Designing a nanobody against a fungal epimerase/dehydratase

How can a binder fit a surface where acidic and basic side chains, histidines and nonpolar groups lie close together? Polar groups that lose their water need new partners, while nonpolar ones need a snug cover. That is the problem posed by this site on an NAD dependent epimerase/dehydratase from sordariomyceta. All structures and changes in binding described here are computed, and none is confirmed by measurement.

Target sequence: MRFITDNKKPAKSPAAMQALCLGLSRCATSSLQAALESDVINMTPCMHMAHVGPHADRERLVLDAMNLPEFSQKRVKLLHELFDGYGATCDFPGWIFAAELMDMYPDAPVVLNQRQSARAWADSISASHGFFAKPVYLLACYWWETDRLHYRIHRRGYEIAGERFGTPDMLTAEFYEAHNGWVREEAAKRGRQVLEWTPGDGWGPLCRFLGKEAPEDGRSFPHLNDAKAMDAVKRVLVARGLAAWAVLGAAGWMAYRYLLG

Starting nanobody: QVQLQESGGGLVQPGGSLRLSCAASGTIDDNDYMGWYRQAPGKERELVASIFWPDIQQYAESVEGRFTISRDNVKNTLYLQMNSLKPEDTAMYYCRDLWTGSWGQGTQVTVSS

Folding the sequences together gives this model.
Amino acid sequence: MRFITDNKKPAKSPAAMQALCLGLSRCATSSLQAALESDVINMTPCMHMAHVGPHADRERLVLDAMNLPEFSQKRVKLLHELFDGYGATCDFPGWIFAAELMDMYPDAPVVLNQRQSARAWADSISASHGFFAKPVYLLACYWWETDRLHYRIHRRGYEIAGERFGTPDMLTAEFYEAHNGWVREEAAKRGRQVLEWTPGDGWGPLCRFLGKEAPEDGRSFPHLNDAKAMDAVKRVLVARGLAAWAVLGAAGWMAYRYLLG
Amino acid sequence: QVQLQESGGGLVQPGGSLRLSCAASGTIDDNDYMGWYRQAPGKERELVASIFWPDIQQYAESVEGRFTISRDNVKNTLYLQMNSLKPEDTAMYYCRDLWTGSWGQGTQVTVSS
């Protein structure tokens, strides 16, 4: 839709990529982002889907990369355009491009952030992200380019999961295990060590693996309320989508009245 | 090079309110990523709130519902509205540009009965 856009150019940063956190969404990615960006670790800015979702041009880059052959020169060029200038990455889109990111950033340590179990993850991801793959999301928010692209990214993700793992449903414990196993395998092929990490492990193992000193004061690990934040985002997106439909309906009714009168 | 100047700190009674300001000098990109941090005596700095352009906000659990981060693109200024202040909110508050990692000098907030 050429008349609905919220495109903005991405910011430029001099940062070099220093960590690849390649665990799935709903594996404490906002808390991990805050920790990586803290003055303890200082790998700011840390890429997160929150840096992509509001920007149609960034979502278009992700989708275009997802539609290109793995490891192709064109795909890698788009990934450089997307990820260069970040000091670290977590969440989507990083985890779906894990193998290429390991090649692009060979000196960056690999962290596999996880939940306590695949079942706990599957329950969490279904509650938070299941909406974005449904046709009702596309219909409700159709008039906003960022929402159309977000829906297409989710649908393409399901296709990649089927192609890569034979697990076309990305909301399952099977996909969780397949993805994490794949990250470990791709890291092993490249001689890369992987830190297995959960939020309960906190600062110590993370800082040690990244070559940083853990906080001395017993500071708790950052805790950001991702579920509440996601619910708020969904409400805003649906509200603006319905508002666009209401405006178009009113305009159509007025045009109908005008032409008949 | 972005330079950051905080203001608006002071002494306030519990339950009171303050509004911190952070004036940025230099050119700020449309995709600004800014935050407020605080450092209580004897503790490390911690994130209080962050804002990513256009309006993606995150808050520490300890301040959610009481503090509001915002920015004014015309004035090139980041704000932190702090309501229902508690003694444990006493700290030096810092503005930070999360794209560059640059820090302001800080402004003291003291909540004392």

Residues are numbered sequentially along each chain, without an antibody numbering scheme. Every replacement is in the nanobody, and each trial is compared with the reference, the best design up to that point.

Q: What happens when Y33E in CDR1 is combined with L98N in CDR3?

A: The variant is predicted to bind far worse. In the reference, Y33 hydrogen-bonds to target E37 and packs against target E37, P45 and H51, while L98 also leans on E37. No reliable complex emerges for the variant. Lost packing is a plausible cause, but the two replacements cannot be separated here.

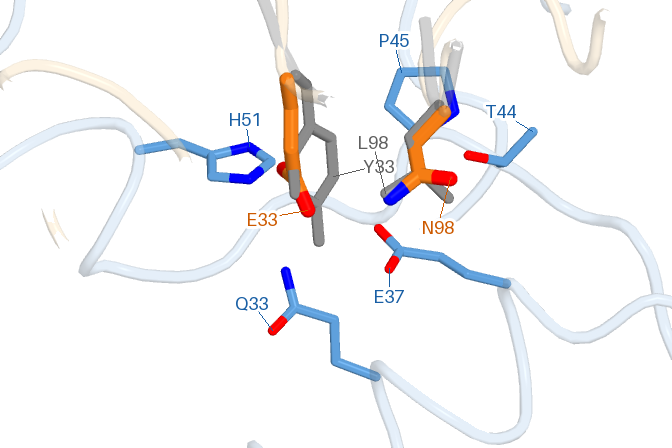
Y33E and L98N overlaid on the reference pose near target E37, P45 and H51, with old side chains gray, new ones orange and target residues blue. Each close-up shows one of several predicted models, with close polar atoms joined by dashes; the description keeps to bonds found in a majority of the models.

Q: What does R96F do in CDR3?

A: It is expected to reduce affinity sharply. R96 hydrogen-bonds to target N42 and to the backbone of target E37. Phenylalanine's side chain can make neither bond, which may explain why the variant cannot be placed with confidence.

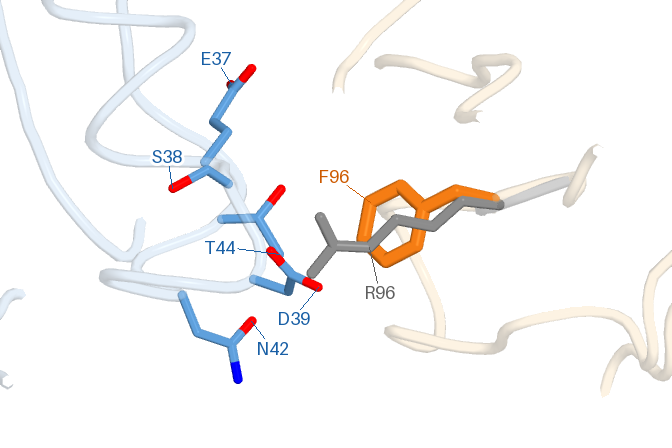
R96F overlaid on the reference pose near target E37, D39 and N42.

Q: How does Y33G fare?

A: The predicted effect is strongly negative, and the binding geometry becomes uncertain. Glycine removes both the ring that covers target P45 and H51 and the hydroxyl available to target E37, suggesting that this tyrosine is an anchor.

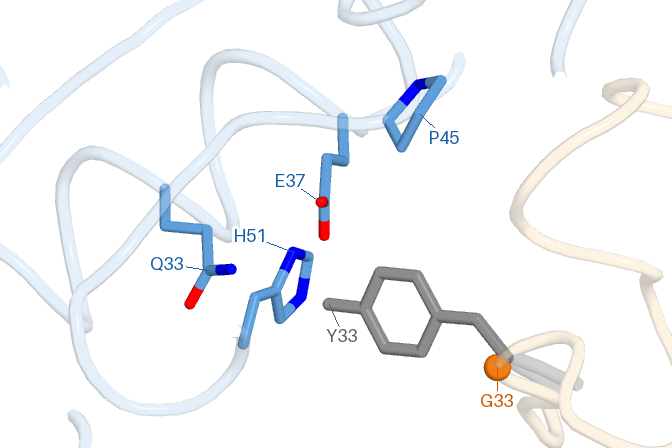
Y33G overlaid on the reference pose beside target E37, P45 and H51.

Q: What about R96Y together with L98Y?

A: This design is predicted to bind much worse, with no dependable pose. Tyrosine can donate a hydrogen bond, but two rigid rings probably cannot reproduce the way arginine and leucine fit around target E37.

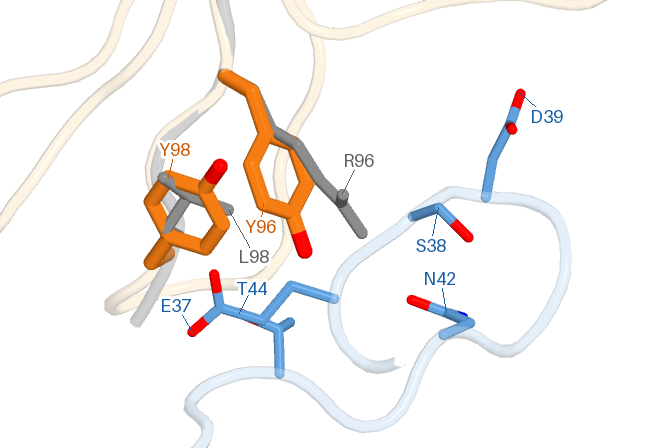
R96Y and L98Y overlaid on the reference pose near target E37, N42 and T44.

Q: And R96Y with L98G?

A: A large reduction in affinity is expected. L98 hydrogen-bonds through its backbone to target T44, which glycine could also do, but both the leucine's packing and the arginine's polar tip are gone. Without a trustworthy pose, the share of each loss is unclear.

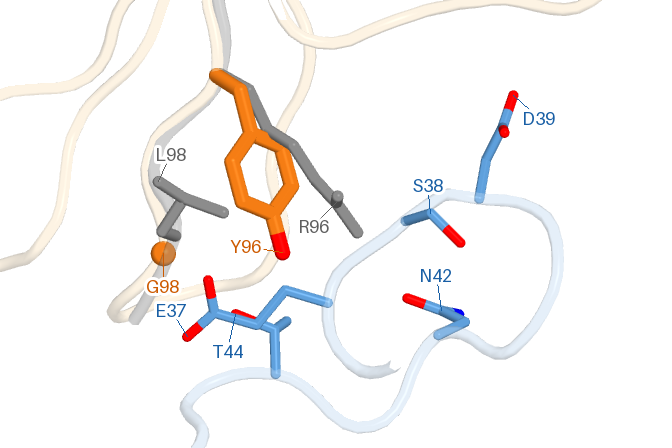
R96Y and L98G overlaid on the reference pose near target E37, N42 and T44.

Q: What is the effect of N31A in CDR1?

A: The predicted effect is negative. N31 has no steady target contact, and alanine only grazes target R2. The nanobody shifts, so that its R96 gains packing against target T44 while its framework E44 loses packing against target R219. The cost may therefore be indirect, perhaps arising through loop shape.

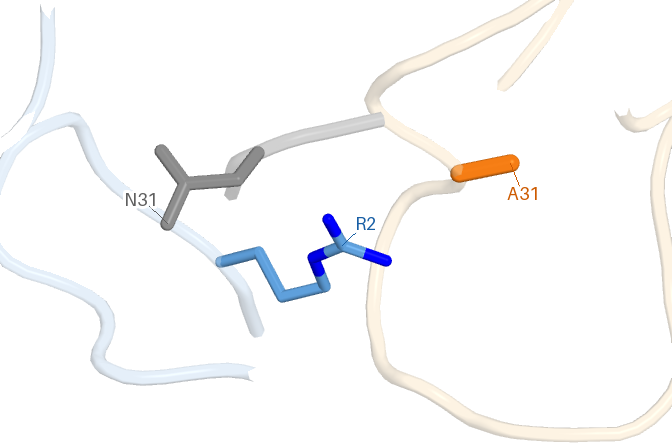
N31A near target R2, with the earlier nanobody overlaid on the new pose.

Q: What follows from pairing N31F with L98W?

A: The pair is predicted to bind far worse and yields no convincing complex. Tryptophan may fit poorly where leucine rests against target E37, although the change at nanobody position 31 could also contribute.

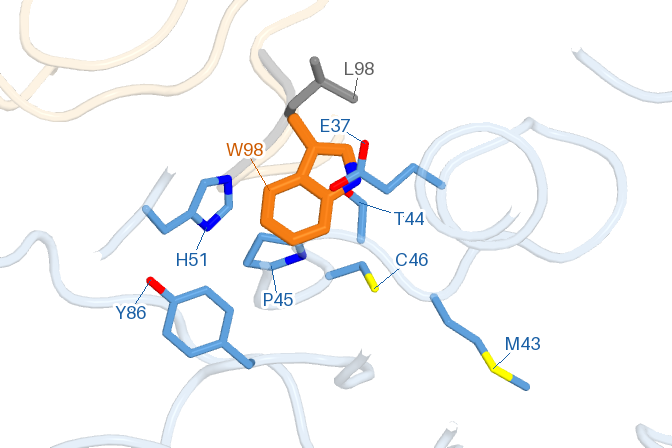
L98W overlaid on the reference pose near target E37, T44 and P45.

Q: How does Y33T compare with the reference?

A: It is expected to reduce affinity greatly, and its placement is unresolved. Threonine keeps a hydroxyl but is probably too short to span target E37, P45 and H51 as tyrosine does.

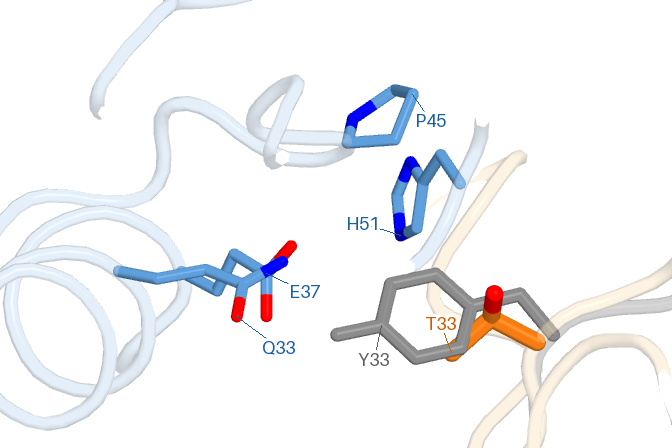
Y33T overlaid on the reference pose beside target E37, P45 and H51.

Q: What do I56V in CDR2 and W99I in CDR3 do together?

A: The variant is predicted to bind better and becomes the reference, carrying both replacements forward. I56 packs against target P54, whereas valine only brushes target M1, A50 and P54. I99 keeps the tryptophan's backbone hydrogen bond to target S13 and its contact with target P45, while trading target Y86 for packing against A11 and S13. Nanobody W53 also gains a hydrogen bond to target D6. The smaller isoleucine may suit these target loops, but neither replacement is tested alone.

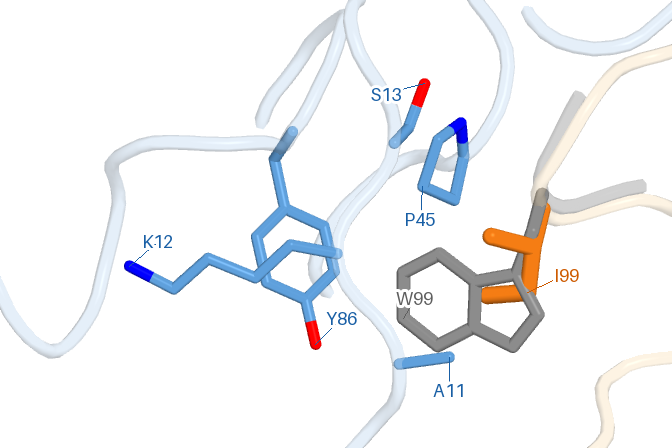
W99I among target A11, S13, P45 and Y86.

Q: What happens with W53Y in CDR2 plus L98K?

A: The predicted effect is strongly negative. W53 packs against target R2 and D6, hydrogen-bonds to D6, and makes a backbone hydrogen bond to target H55. Tyrosine retains only a faint contact with H55. K98 keeps the backbone bond to target T44 and exchanges packing for a salt bridge with target E37. The new charge pair apparently cannot repay what is lost at the two positions.

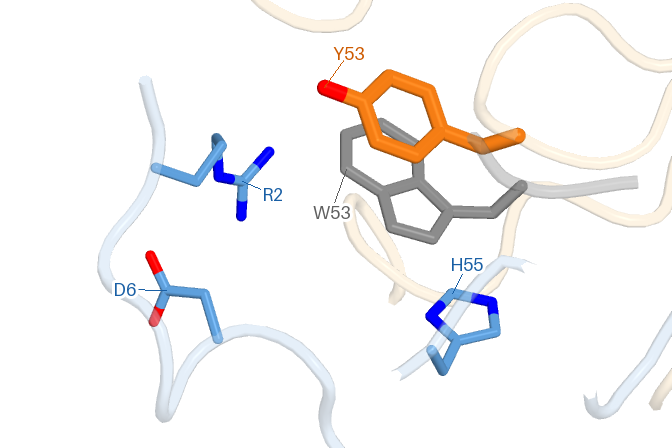
W53Y beside target R2, D6 and H55.

Q: How about D30Y in CDR1 with L98G?

A: This combination is predicted to bind much worse, and no credible arrangement is found. D30 rests against target K8 and L98 against target E37. Removing the leucine side chain is a likely cost, though D30Y may add its own.

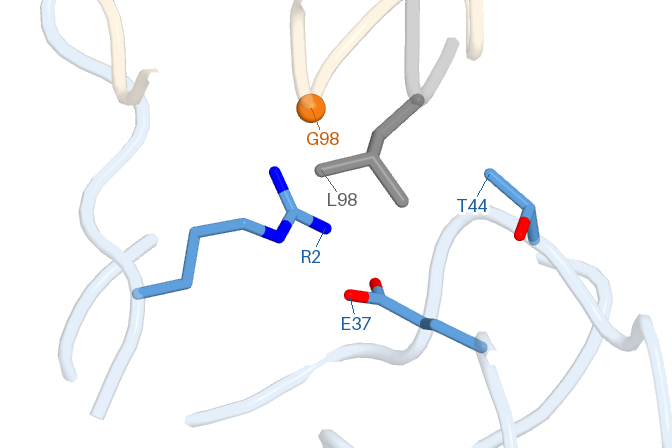
L98G with target R2, E37 and T44.

Q: What does Y33W do?

A: A steep drop in affinity is expected, with no reliable pose. In this reference, Y33 hydrogen-bonds to both target Q33 and E37. Tryptophan is larger and places its donor differently, so aromatic character alone seems insufficient.

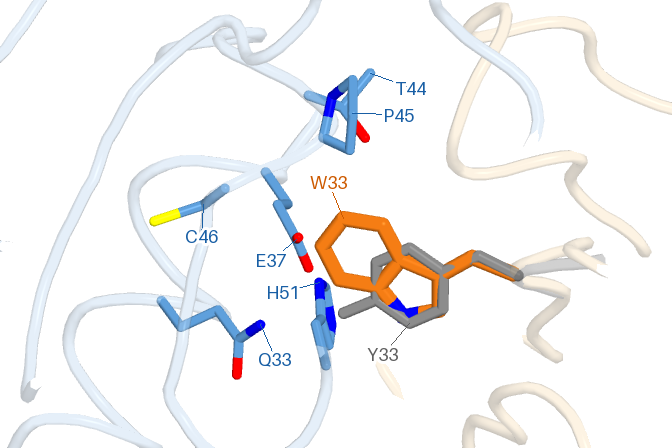
Y33W overlaid on the reference pose near target Q33, E37, P45 and H51.

Q: What comes of Q58R and Y59L in CDR2?

A: Predicted binding is about unchanged, so the reference stays. Arginine keeps the glutamine's hydrogen bond to target S30, adds bonds to target Q33 and H48, and packs against S30 instead of target L224. Nanobody position 59 touches the target only lightly with either residue. Meanwhile, nanobody Y33 loses its bond to target Q33, so gains and losses may cancel.

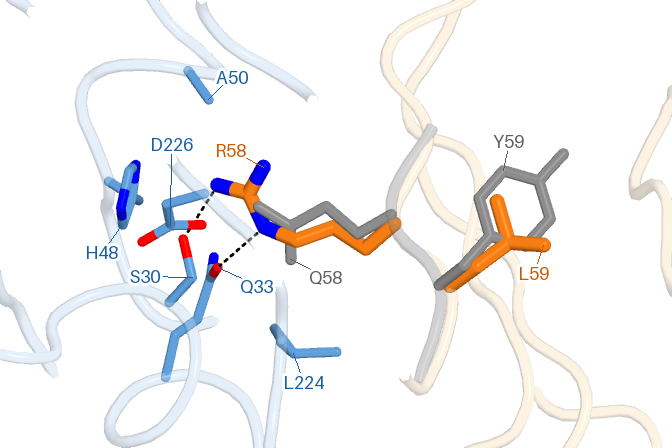
Q58R and Y59L near target S30, Q33, H48 and L224.

Q: What does L98Y do by itself?

A: It is predicted to bind far worse, and its docking is uncertain. This trial isolates the position and suggests that leucine's compact, branched shape suits the space by target E37 and T44 better than a ring does.

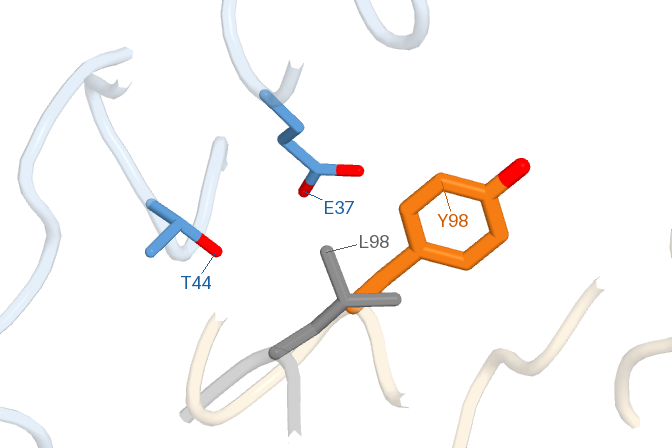
L98Y beside target E37 and T44.

Q: How does D55Y in CDR2 fare?

A: It is expected to enhance affinity greatly and joins the reference. Aspartate packs only against target M1, whereas tyrosine lies against target P54, V233, V236 and L237. Covering this nonpolar patch with a ring is the likely benefit. Elsewhere, nanobody D32 gains a hydrogen bond to target H55 and a salt bridge with target R58, and framework L47 meets target L224. The gain comes despite lost packing between nanobody Y33 and target P45, and lost hydrogen bonds from nanobody W53 and R96 to target D6 and N42, respectively.

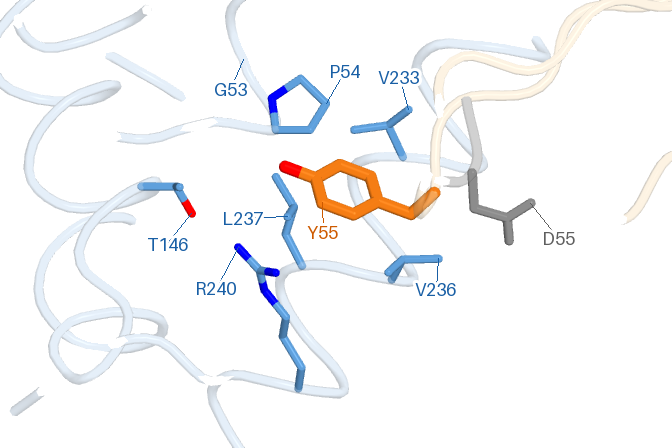
D55Y with target P54, V233, V236 and L237.

Q: What does Y33T do in this new setting?

A: The predicted effect is again strongly negative, leaving no well-defined complex. Y33 still bonds to target Q33 and E37 and packs against target E37 and H51. The added contacts of nanobody Y55 apparently do not make it dispensable.

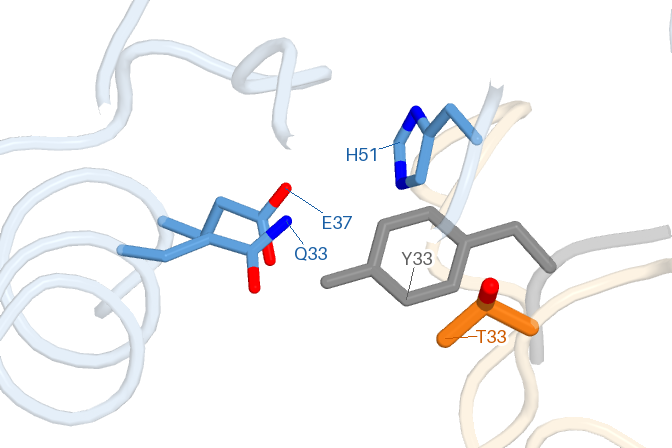
Y33T beside target Q33, E37 and H51.

Q: Which design comes out best overall?

A: The nanobody carrying D55Y, I56V and W99I is predicted to bind far better than the starting one, and its interface is modelled with confidence.

Final sequence: QVQLQESGGGLVQPGGSLRLSCAASGTIDDNDYMGWYRQAPGKERELVASIFWPYVQQYAESVEGRFTISRDNVKNTLYLQMNSLKPEDTAMYYCRDLITGSWGQGTQVTVSS

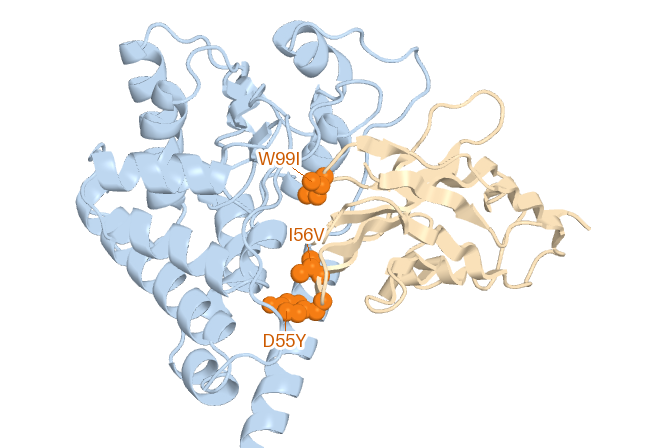
The final complex, with the target pale blue, the nanobody pale orange and the side chains that differ from the start as orange spheres.

Q: What does this target want from a binder?

A: The predictions favor three nanobody residues gathered around target E37: tyrosine at 33 for packing and hydrogen bonds, arginine at 96 to reach the target backbone, and leucine at 98 for a compact nonpolar fit. They also favor tyrosine at 55 over the patch formed by target P54, V233, V236 and L237. Valine at 56 and isoleucine at 99 are supported as a pair. Around these, modelled salt bridges join nanobody D32, E44 and R45 to target R58, R219 and D39, respectively, although no trial replaces those residues.

The predictions argue against shrinking or enlarging nanobody Y33, putting aromatic rings at 96 or 98, or assuming that N31 is free to change because it lacks steady contacts. Keeping nanobody W53 looks prudent, though it is never replaced alone. An added hydrogen bond or salt bridge is not enough to improve predicted binding, and has to be weighed against the contacts lost along with it.